# Tuning a nanobody against an HTH-type transcriptional regulator

The starting design is a nanobody of 121 residues, modelled against a helix-turn-helix (HTH) transcriptional regulator from Planctomycetota.

Target sequence: MSTETTSSVQSEPADASGSALSRSREAFISHWGEMGTSWGVPRSLAEIHALLFIEGRPLCTDEIMERRGVSRGNVSTTLRQLSEWGIVTRVRIRGDRKDYFEAEQDVWNLLSLIVRARKRRELEPLLAALEDARALASDAEDAPKEDRKETKAHLDRLKSMHDALRRLDRLSDRFIGRGGKGLDVAVRLLTPLL

Starting nanobody: EVQLVESGGGVVQPGGSLRLSCAASGFTFSSNNMYWYRQAAGIERELIARINSNGETWYVDSVKGRFTISRDNSENTMYLQMNSLRAEDTGLYYCAKLEFRFGNPSGGLIWGQGTLVTVSS

Backbone model:
Amino acid sequence: MSTETTSSVQSEPADASGSALSRSREAFISHWGEMGTSWGVPRSLAEIHALLFIEGRPLCTDEIMERRGVSRGNVSTTLRQLSEWGIVTRVRIRGDRKDYFEAEQDVWNLLSLIVRARKRRELEPLLAALEDARALASDAEDAPKEDRKETKAHLDRLKSMHDALRRLDRLSDRFIGRGGKGLDVAVRLLTPLL
Amino acid sequence: EVQLVESGGGVVQPGGSLRLSCAASGFTFSSNNMYWYRQAAGIERELIARINSNGETWYVDSVKGRFTISRDNSENTMYLQMNSLRAEDTGLYYCAKLEFRFGNPSGGLIWGQGTLVTVSS
Repeated sequence: MSTETTSSVQSEPADASGSALSRSREAFISHWGEMGTSWGVPRSLAEIHALLFIEGRPLCTDEIMERRGVSRGNVSTTLRQLSEWGIVTRVRIRGDRKDYFEAEQDVWNLLSLIVRARKRRELEPLLAALEDARALASDAEDAPKEDRKETKAHLDRLKSMHDALRRLDRLSDRFIGRGGKGLDVAVRLLTPLL
Repeated sequence: EVQLVESGGGVVQPGGSLRLSCAASGFTFSSNNMYWYRQAAGIERELIARINSNGETWYVDSVKGRFTISRDNSENTMYLQMNSLRAEDTGLYYCAKLEFRFGNPSGGLIWGQGTLVTVSS
């Protein structure tokens, strides 16, 4: 009676390329991979994440290698990076030497974690660069007085950009925070702008 | 704040049954995979059952066929029905969810205080 649970794995490979469910999973993985490259991550990294998300269960390294055709080193490095971003977490099963990994299934928390990772990689260095530029301009105190008006205008422009980006950063934290409830907040905050 | 509150533990004879409950709050329960762990004296906590957001289940071999995990998303509650209990099932039972947080590559679990199950032989 119960041959379907384990045996269904063997019955799926014969027509896996044809099933609507299998095609839908591959389409999601492929499109997620494309989006990841737009975010500056390797396609294989984004596809491994997508695989973990769409399977909805823990997978071990060997399964990921087989399903995506990637090396053990690539999978290991990828899983460490995804875990650093908080979108994948290890699941240990006592008595099993293999490590298993599961992706966050709460889509709003997942999206908030991705945005936070992106902000760490891109926005924070940009803010730091603007601060550095302001410091360099301030070191020009020995310049003639007429250059001090130009220096002040320059510093005002840097400050304007920095403050706008900082405000955007704080606003985005508000939109995507609170354990996946950021969309409701974002909708309420954006309604007056429409 | 995430909170998980287990209940339903107690003392039972071998062969008996217990039903554990886990009341959850502070997160979107229906979007989260949920877990039962147990801890016997002197042993690390072990994963014994998982239920994903769509109701699919997994069990460690030692409880398969005897324990049933379930969830009621309308009540934000997970259950563990434990049948045919054995002395080796004695331990502290925790419900848990995985923590997905930026900058914490070791990952982690959020779990409650646990509920004690004693199978006296």

The binder's CDR3 loop supplies much of the interface. Its Leu98 and Phe100 lie against the target's strands and adjoining loops, while its Phe102 rests on helical residues. From CDR1, Asn33 and Tyr35 hydrogen-bond to target Glu102. In CDR2, Arg50 and Trp58 meet target Pro58 and Ile93, and framework residues Glu44 and Glu46 form salt bridges with target Arg94.

All structures and shifts in binding described here are computational predictions, not experimental observations. Each step ranks a variant against the template, meaning the best design so far.

Step 1. Phe102Leu alters the CDR3 residue that sits against target Trp85, Ala117 and Arg120. The change is predicted to be very harmful, and the template stays. The variant cannot be placed reliably on the target, so its contacts are unknown. Leucine is still hydrophobic, which suggests that the size or flat face of the ring matters.

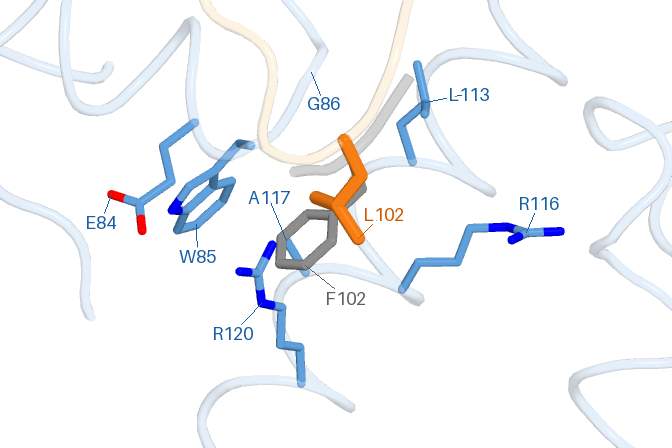
Phe102Leu near target Trp85, Ala117 and Arg120, with the old side chain in gray, the new one in orange and target residues in blue. In every panel, a dashed line is a polar contact in that particular model; the text goes by what most predictions agree on, which may be fewer bonds.

Step 2. Leu98Tyr puts a larger, aromatic side chain where the binder's leucine touches target Val91 and Glu102. This is predicted to be strongly harmful and is dropped. No dependable binding arrangement emerges, perhaps because a rigid tyrosine needs more room than these strands allow.

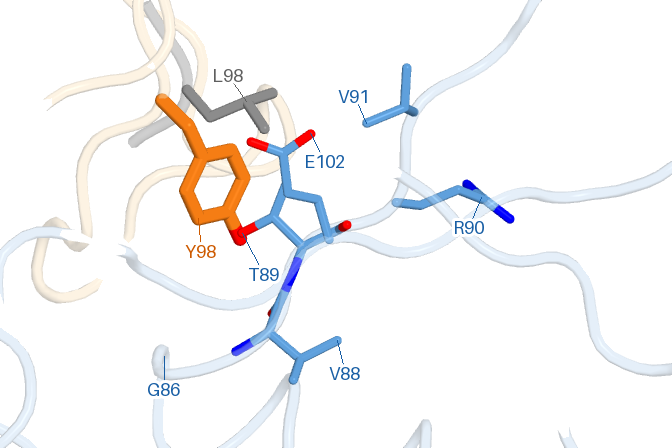
Leu98Tyr, laid onto the template's pose, near target Thr89, Val91 and Glu102.

Step 3. Phe102Asn offers target Trp85, Ala117 and Arg120 a small polar amide in place of the binder's ring. The model predicts great harm, so phenylalanine remains. The variant's position is uncertain, but asparagine would probably cover little of the nonpolar surface and be costly to take out of water.

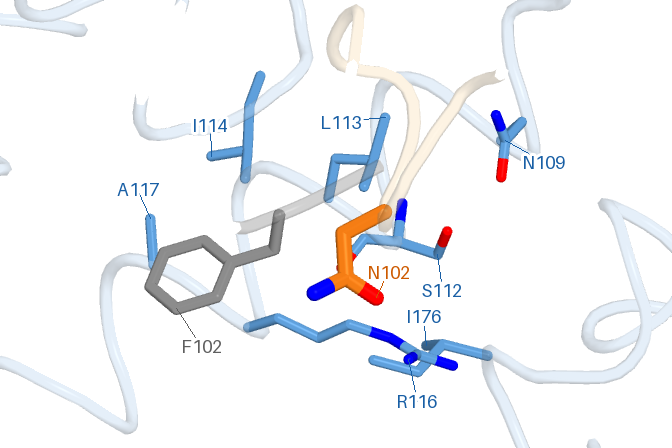
Phe102Asn, overlaid on the template's pose, with target Leu113, Arg116 and Ala117.

Step 4. Asn33Gly removes the CDR1 side chain that hydrogen-bonds to target Glu102, while Asn104Phe enlarges a CDR3 residue that only grazes target Ser83 and Glu84. Together they are predicted to be very harmful, and neither is kept. The model finds no convincing complex. The lost hydrogen bond or the added bulk could be responsible, and this step cannot separate them.

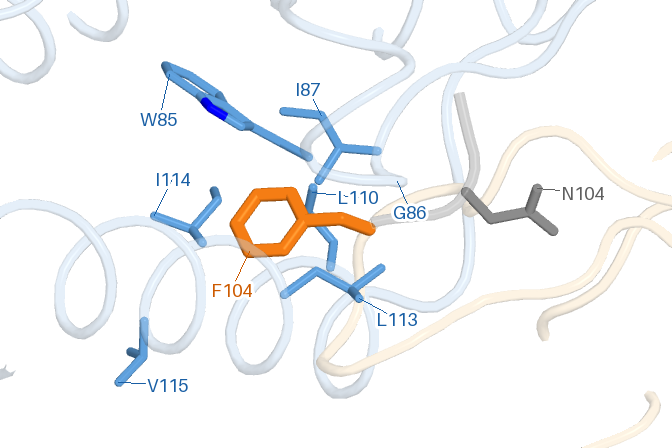
Asn104Phe, superimposed on the template's pose, near target Trp85, Ile87 and Leu113.

Step 5. Phe100Arg and Gly103His both alter CDR3. The phenylalanine lies across target Gly86 through Thr89, plus Ala103 and Glu104, and the glycine's backbone hydrogen-bonds to that of target Glu84. The pair is predicted to be severely harmful and is set aside. There is no trustworthy structure to inspect, though a charge in a closely packed spot and a bulkier loop are both plausible causes.

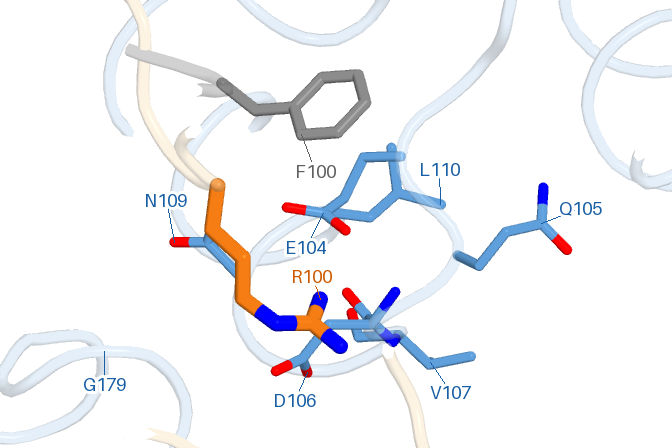
Phe100Arg, laid onto the template's pose, beside target Glu104, Asp106 and Asn109.

Step 6. Gly103Asn adds an amide side chain to the binder residue whose backbone bonds to target Glu84. The prediction is a very harmful change, and glycine stays. The variant has no well-defined placement. Glycine may help the loop take its shape, although one substitution cannot show that it is required.

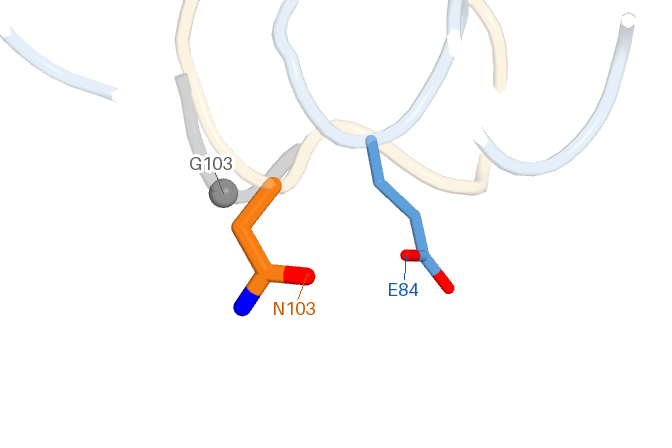
Gly103Asn beside target Glu84.

Step 7. Phe102Arg swaps the binder ring on target Trp85, Ala117 and Arg120 for a long, positive side chain. It is predicted to be highly harmful and is discarded. No reliable contacts can be assigned. Arginine can stack on tryptophan, but here it might be repelled by target Arg116 and Arg120.

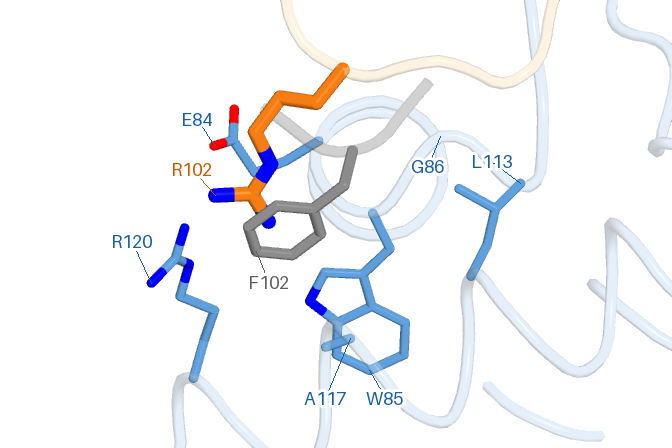
Phe102Arg, overlaid on the template's pose, with target Trp85, Ala117 and Arg120.

Step 8. Phe100Lys replaces the binder ring that spans target Gly86 through Thr89, Ala103 and Glu104. The predicted harm is large, leaving the template unchanged. The model cannot settle on a complex. A slender, charged lysine probably fails to replace the ring's broad packing, even with acidic target residues nearby.

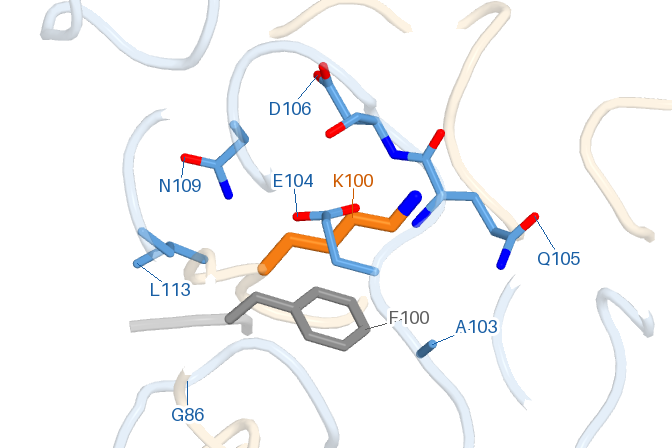
Phe100Lys, superimposed on the template's pose, near target Gly86, Ala103 and Glu104.

Step 9. Ser31Asp places an acid where CDR1 touches target Asp106, and Phe102Leu again replaces the ring on target Trp85, Ala117 and Arg120. The combination is predicted to be very harmful and is not kept. Its binding geometry is unresolved. The aspartates might repel each other, but Phe102Leu alone is enough for a large loss, so the effect of Ser31Asp is unknown.

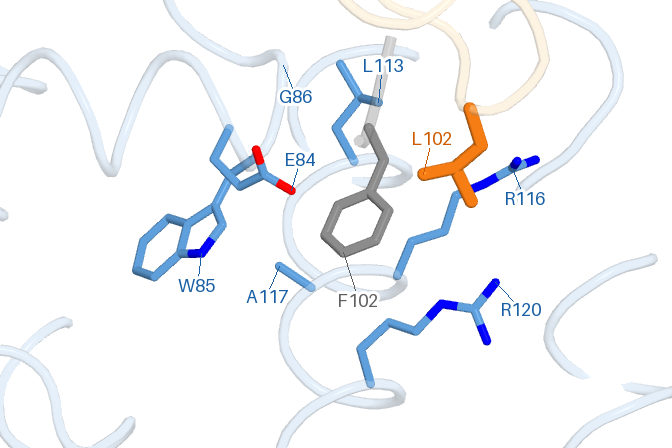
Phe102Leu in the paired variant, laid onto the template's pose, near target Trp85, Ala117 and Arg120.

Step 10. Ser53Thr adds a methyl group to a CDR2 residue with no consistent target contact. It is predicted to be helpful, and this variant becomes the template. The threonine now rests against Gln105 in a target loop. A likely reason for the gain is that it adds a little packing while keeping the hydroxyl.

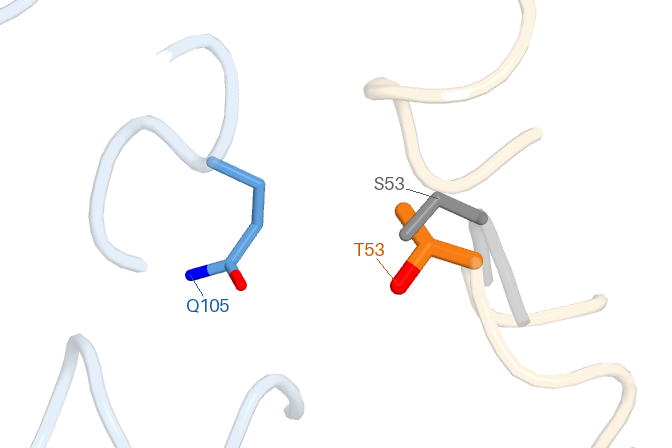
Ser53Thr beside target Gln105.

Step 11. Gly103Asp brings a negative charge to the binder position that shares a backbone hydrogen bond with target Glu84. The change is predicted to be harmless, ranking about level with the template, and is not carried forward. Aspartate keeps the backbone bond and adds a salt bridge to target Arg120. That attraction may offset a cost of losing glycine in a way neutral asparagine cannot, though the two are tested on slightly different templates.

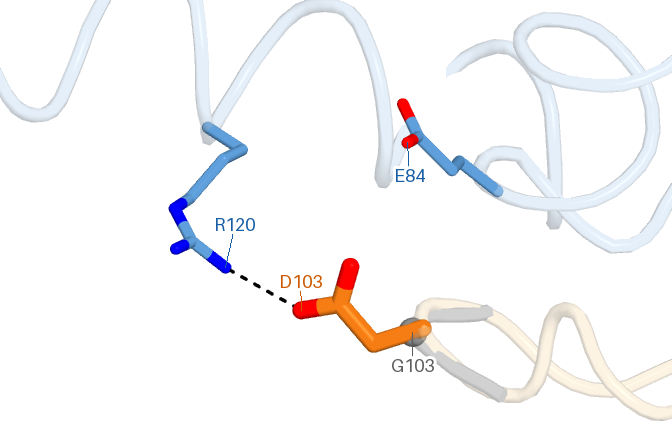
Gly103Asp with target Glu84 and Arg120.

Step 12. Glu99Tyr puts an aromatic ring at a CDR3 position that, in the current template, only brushes target Thr89. This one is predicted to be harmful, so glutamate stays. Tyrosine makes no more of Thr89, and the binder's neighbouring Phe100 loses a contact with target Glu102. The ring may disturb how the loop sits while offering nothing in return.

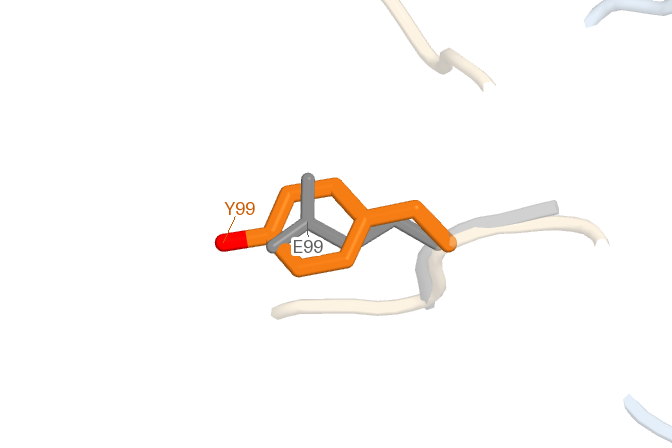
Glu99Tyr, with no target residue close enough to be drawn.

Step 13. Leu109Pro alters a CDR3 residue that has no lasting contact with the target. The model predicts it to be helpful, and it joins Ser53Thr in the template. Proline makes no steady contact either, but the backbone of binder Gly107 gains a hydrogen bond to target Thr89. Meanwhile, binder Thr53 and Pro105 lose their packing on target Gln105 and Ser83. These exchanges do not clearly explain the gain, which may come from proline restricting the loop to a suitable shape.

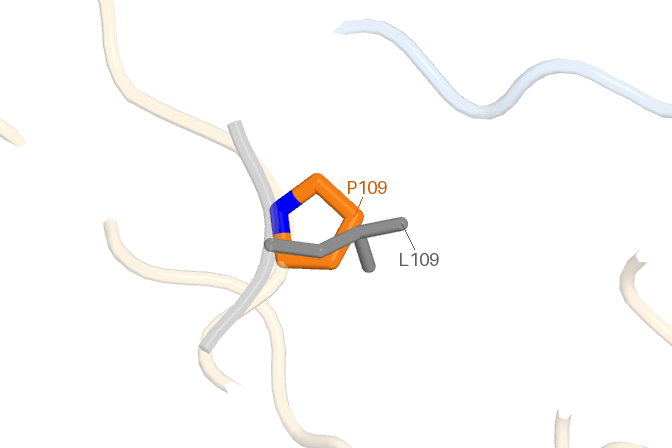
Leu109Pro, with no target residue near enough to show.

Step 14. Tyr35Lys replaces a CDR1 residue that hydrogen-bonds to target Glu102, and Ser106Asp replaces a CDR3 residue in glancing contact with target Ser83. The pair is predicted to be helpful, and both enter the template. Lys35 packs against target Val91 and forms a salt bridge with Glu102, while Asp106 only skims target Arg90. The backbone bond to target Thr89 passes from binder Gly107 to Glu99, and binder Pro105 settles on target Ser83 and Glu84. The salt bridge is an appealing explanation, but neither change is tested alone.

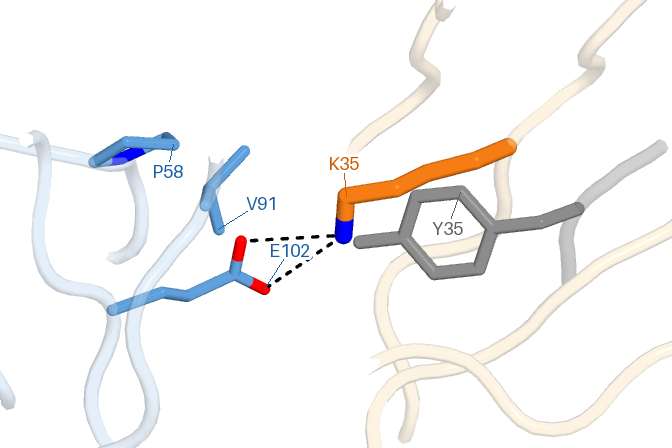
Tyr35Lys with target Pro58, Val91 and Glu102.

Step 15. Phe100Glu puts an acid in place of the binder ring covering target Gly86 through Thr89 and Glu102 through Glu104. It is predicted to be very harmful, and the template stands. No credible bound structure results. Glutamate probably gives up the ring's packing while bringing negative charge close to the target's own glutamates.

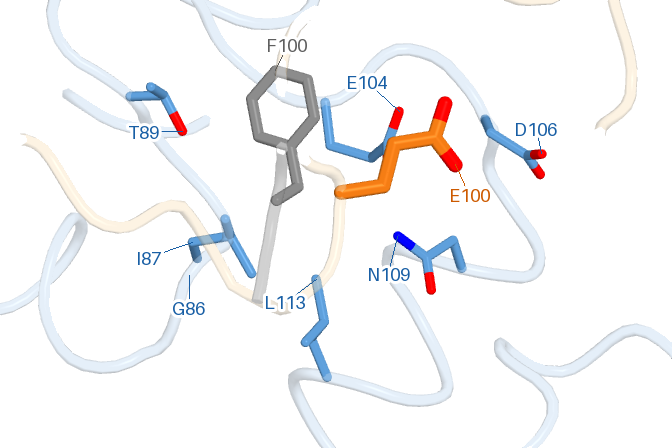
Phe100Glu, overlaid on the template's pose, near target Ile87, Thr89 and Glu104.

The best design overall is the variant from step 14, carrying Tyr35Lys, Ser53Thr, Ser106Asp and Leu109Pro. It ranks far above the start in the predictions, and its interface is modelled with moderate confidence.

Final nanobody: EVQLVESGGGVVQPGGSLRLSCAASGFTFSSNNMKWYRQAAGIERELIARINTNGETWYVDSVKGRFTISRDNSENTMYLQMNSLRAEDTGLYYCAKLEFRFGNPDGGPIWGQGTLVTVSS

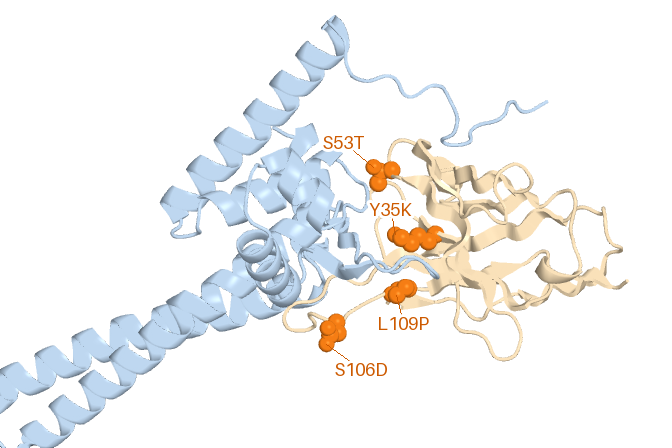
The final complex, with the target in pale blue, the binder in pale orange and the side chains that differ from the start as orange spheres.

## What this target wants from a binder

The predictions favor phenylalanine at binder positions 100 and 102. The first spreads over the target's strands and neighbouring loops, and the second lies against target Trp85, Arg116, Ala117 and Arg120. Leucine suits binder position 98, and the backbones of binder residues 99 and 103 hydrogen-bond to target Thr89 and Glu84. Either glycine or aspartate serves at binder position 103.

Around this core, the predictions favor keeping binder Asn33 at target Glu102 and placing Lys35 beside it, the latter tested only together with binder Asp106. They also favor threonine at binder position 53, although its contact does not persist, and proline at 109, which probably acts through loop shape.

The binder changes to avoid, by these predictions, are a charge at position 100, leucine, asparagine or arginine at 102, tyrosine at 98 or 99, and asparagine at 103. The pairing of Asn33Gly with Asn104Phe also fares badly. Every predicted gain comes from leaving the hydrophobic core intact and adjusting the residues around it.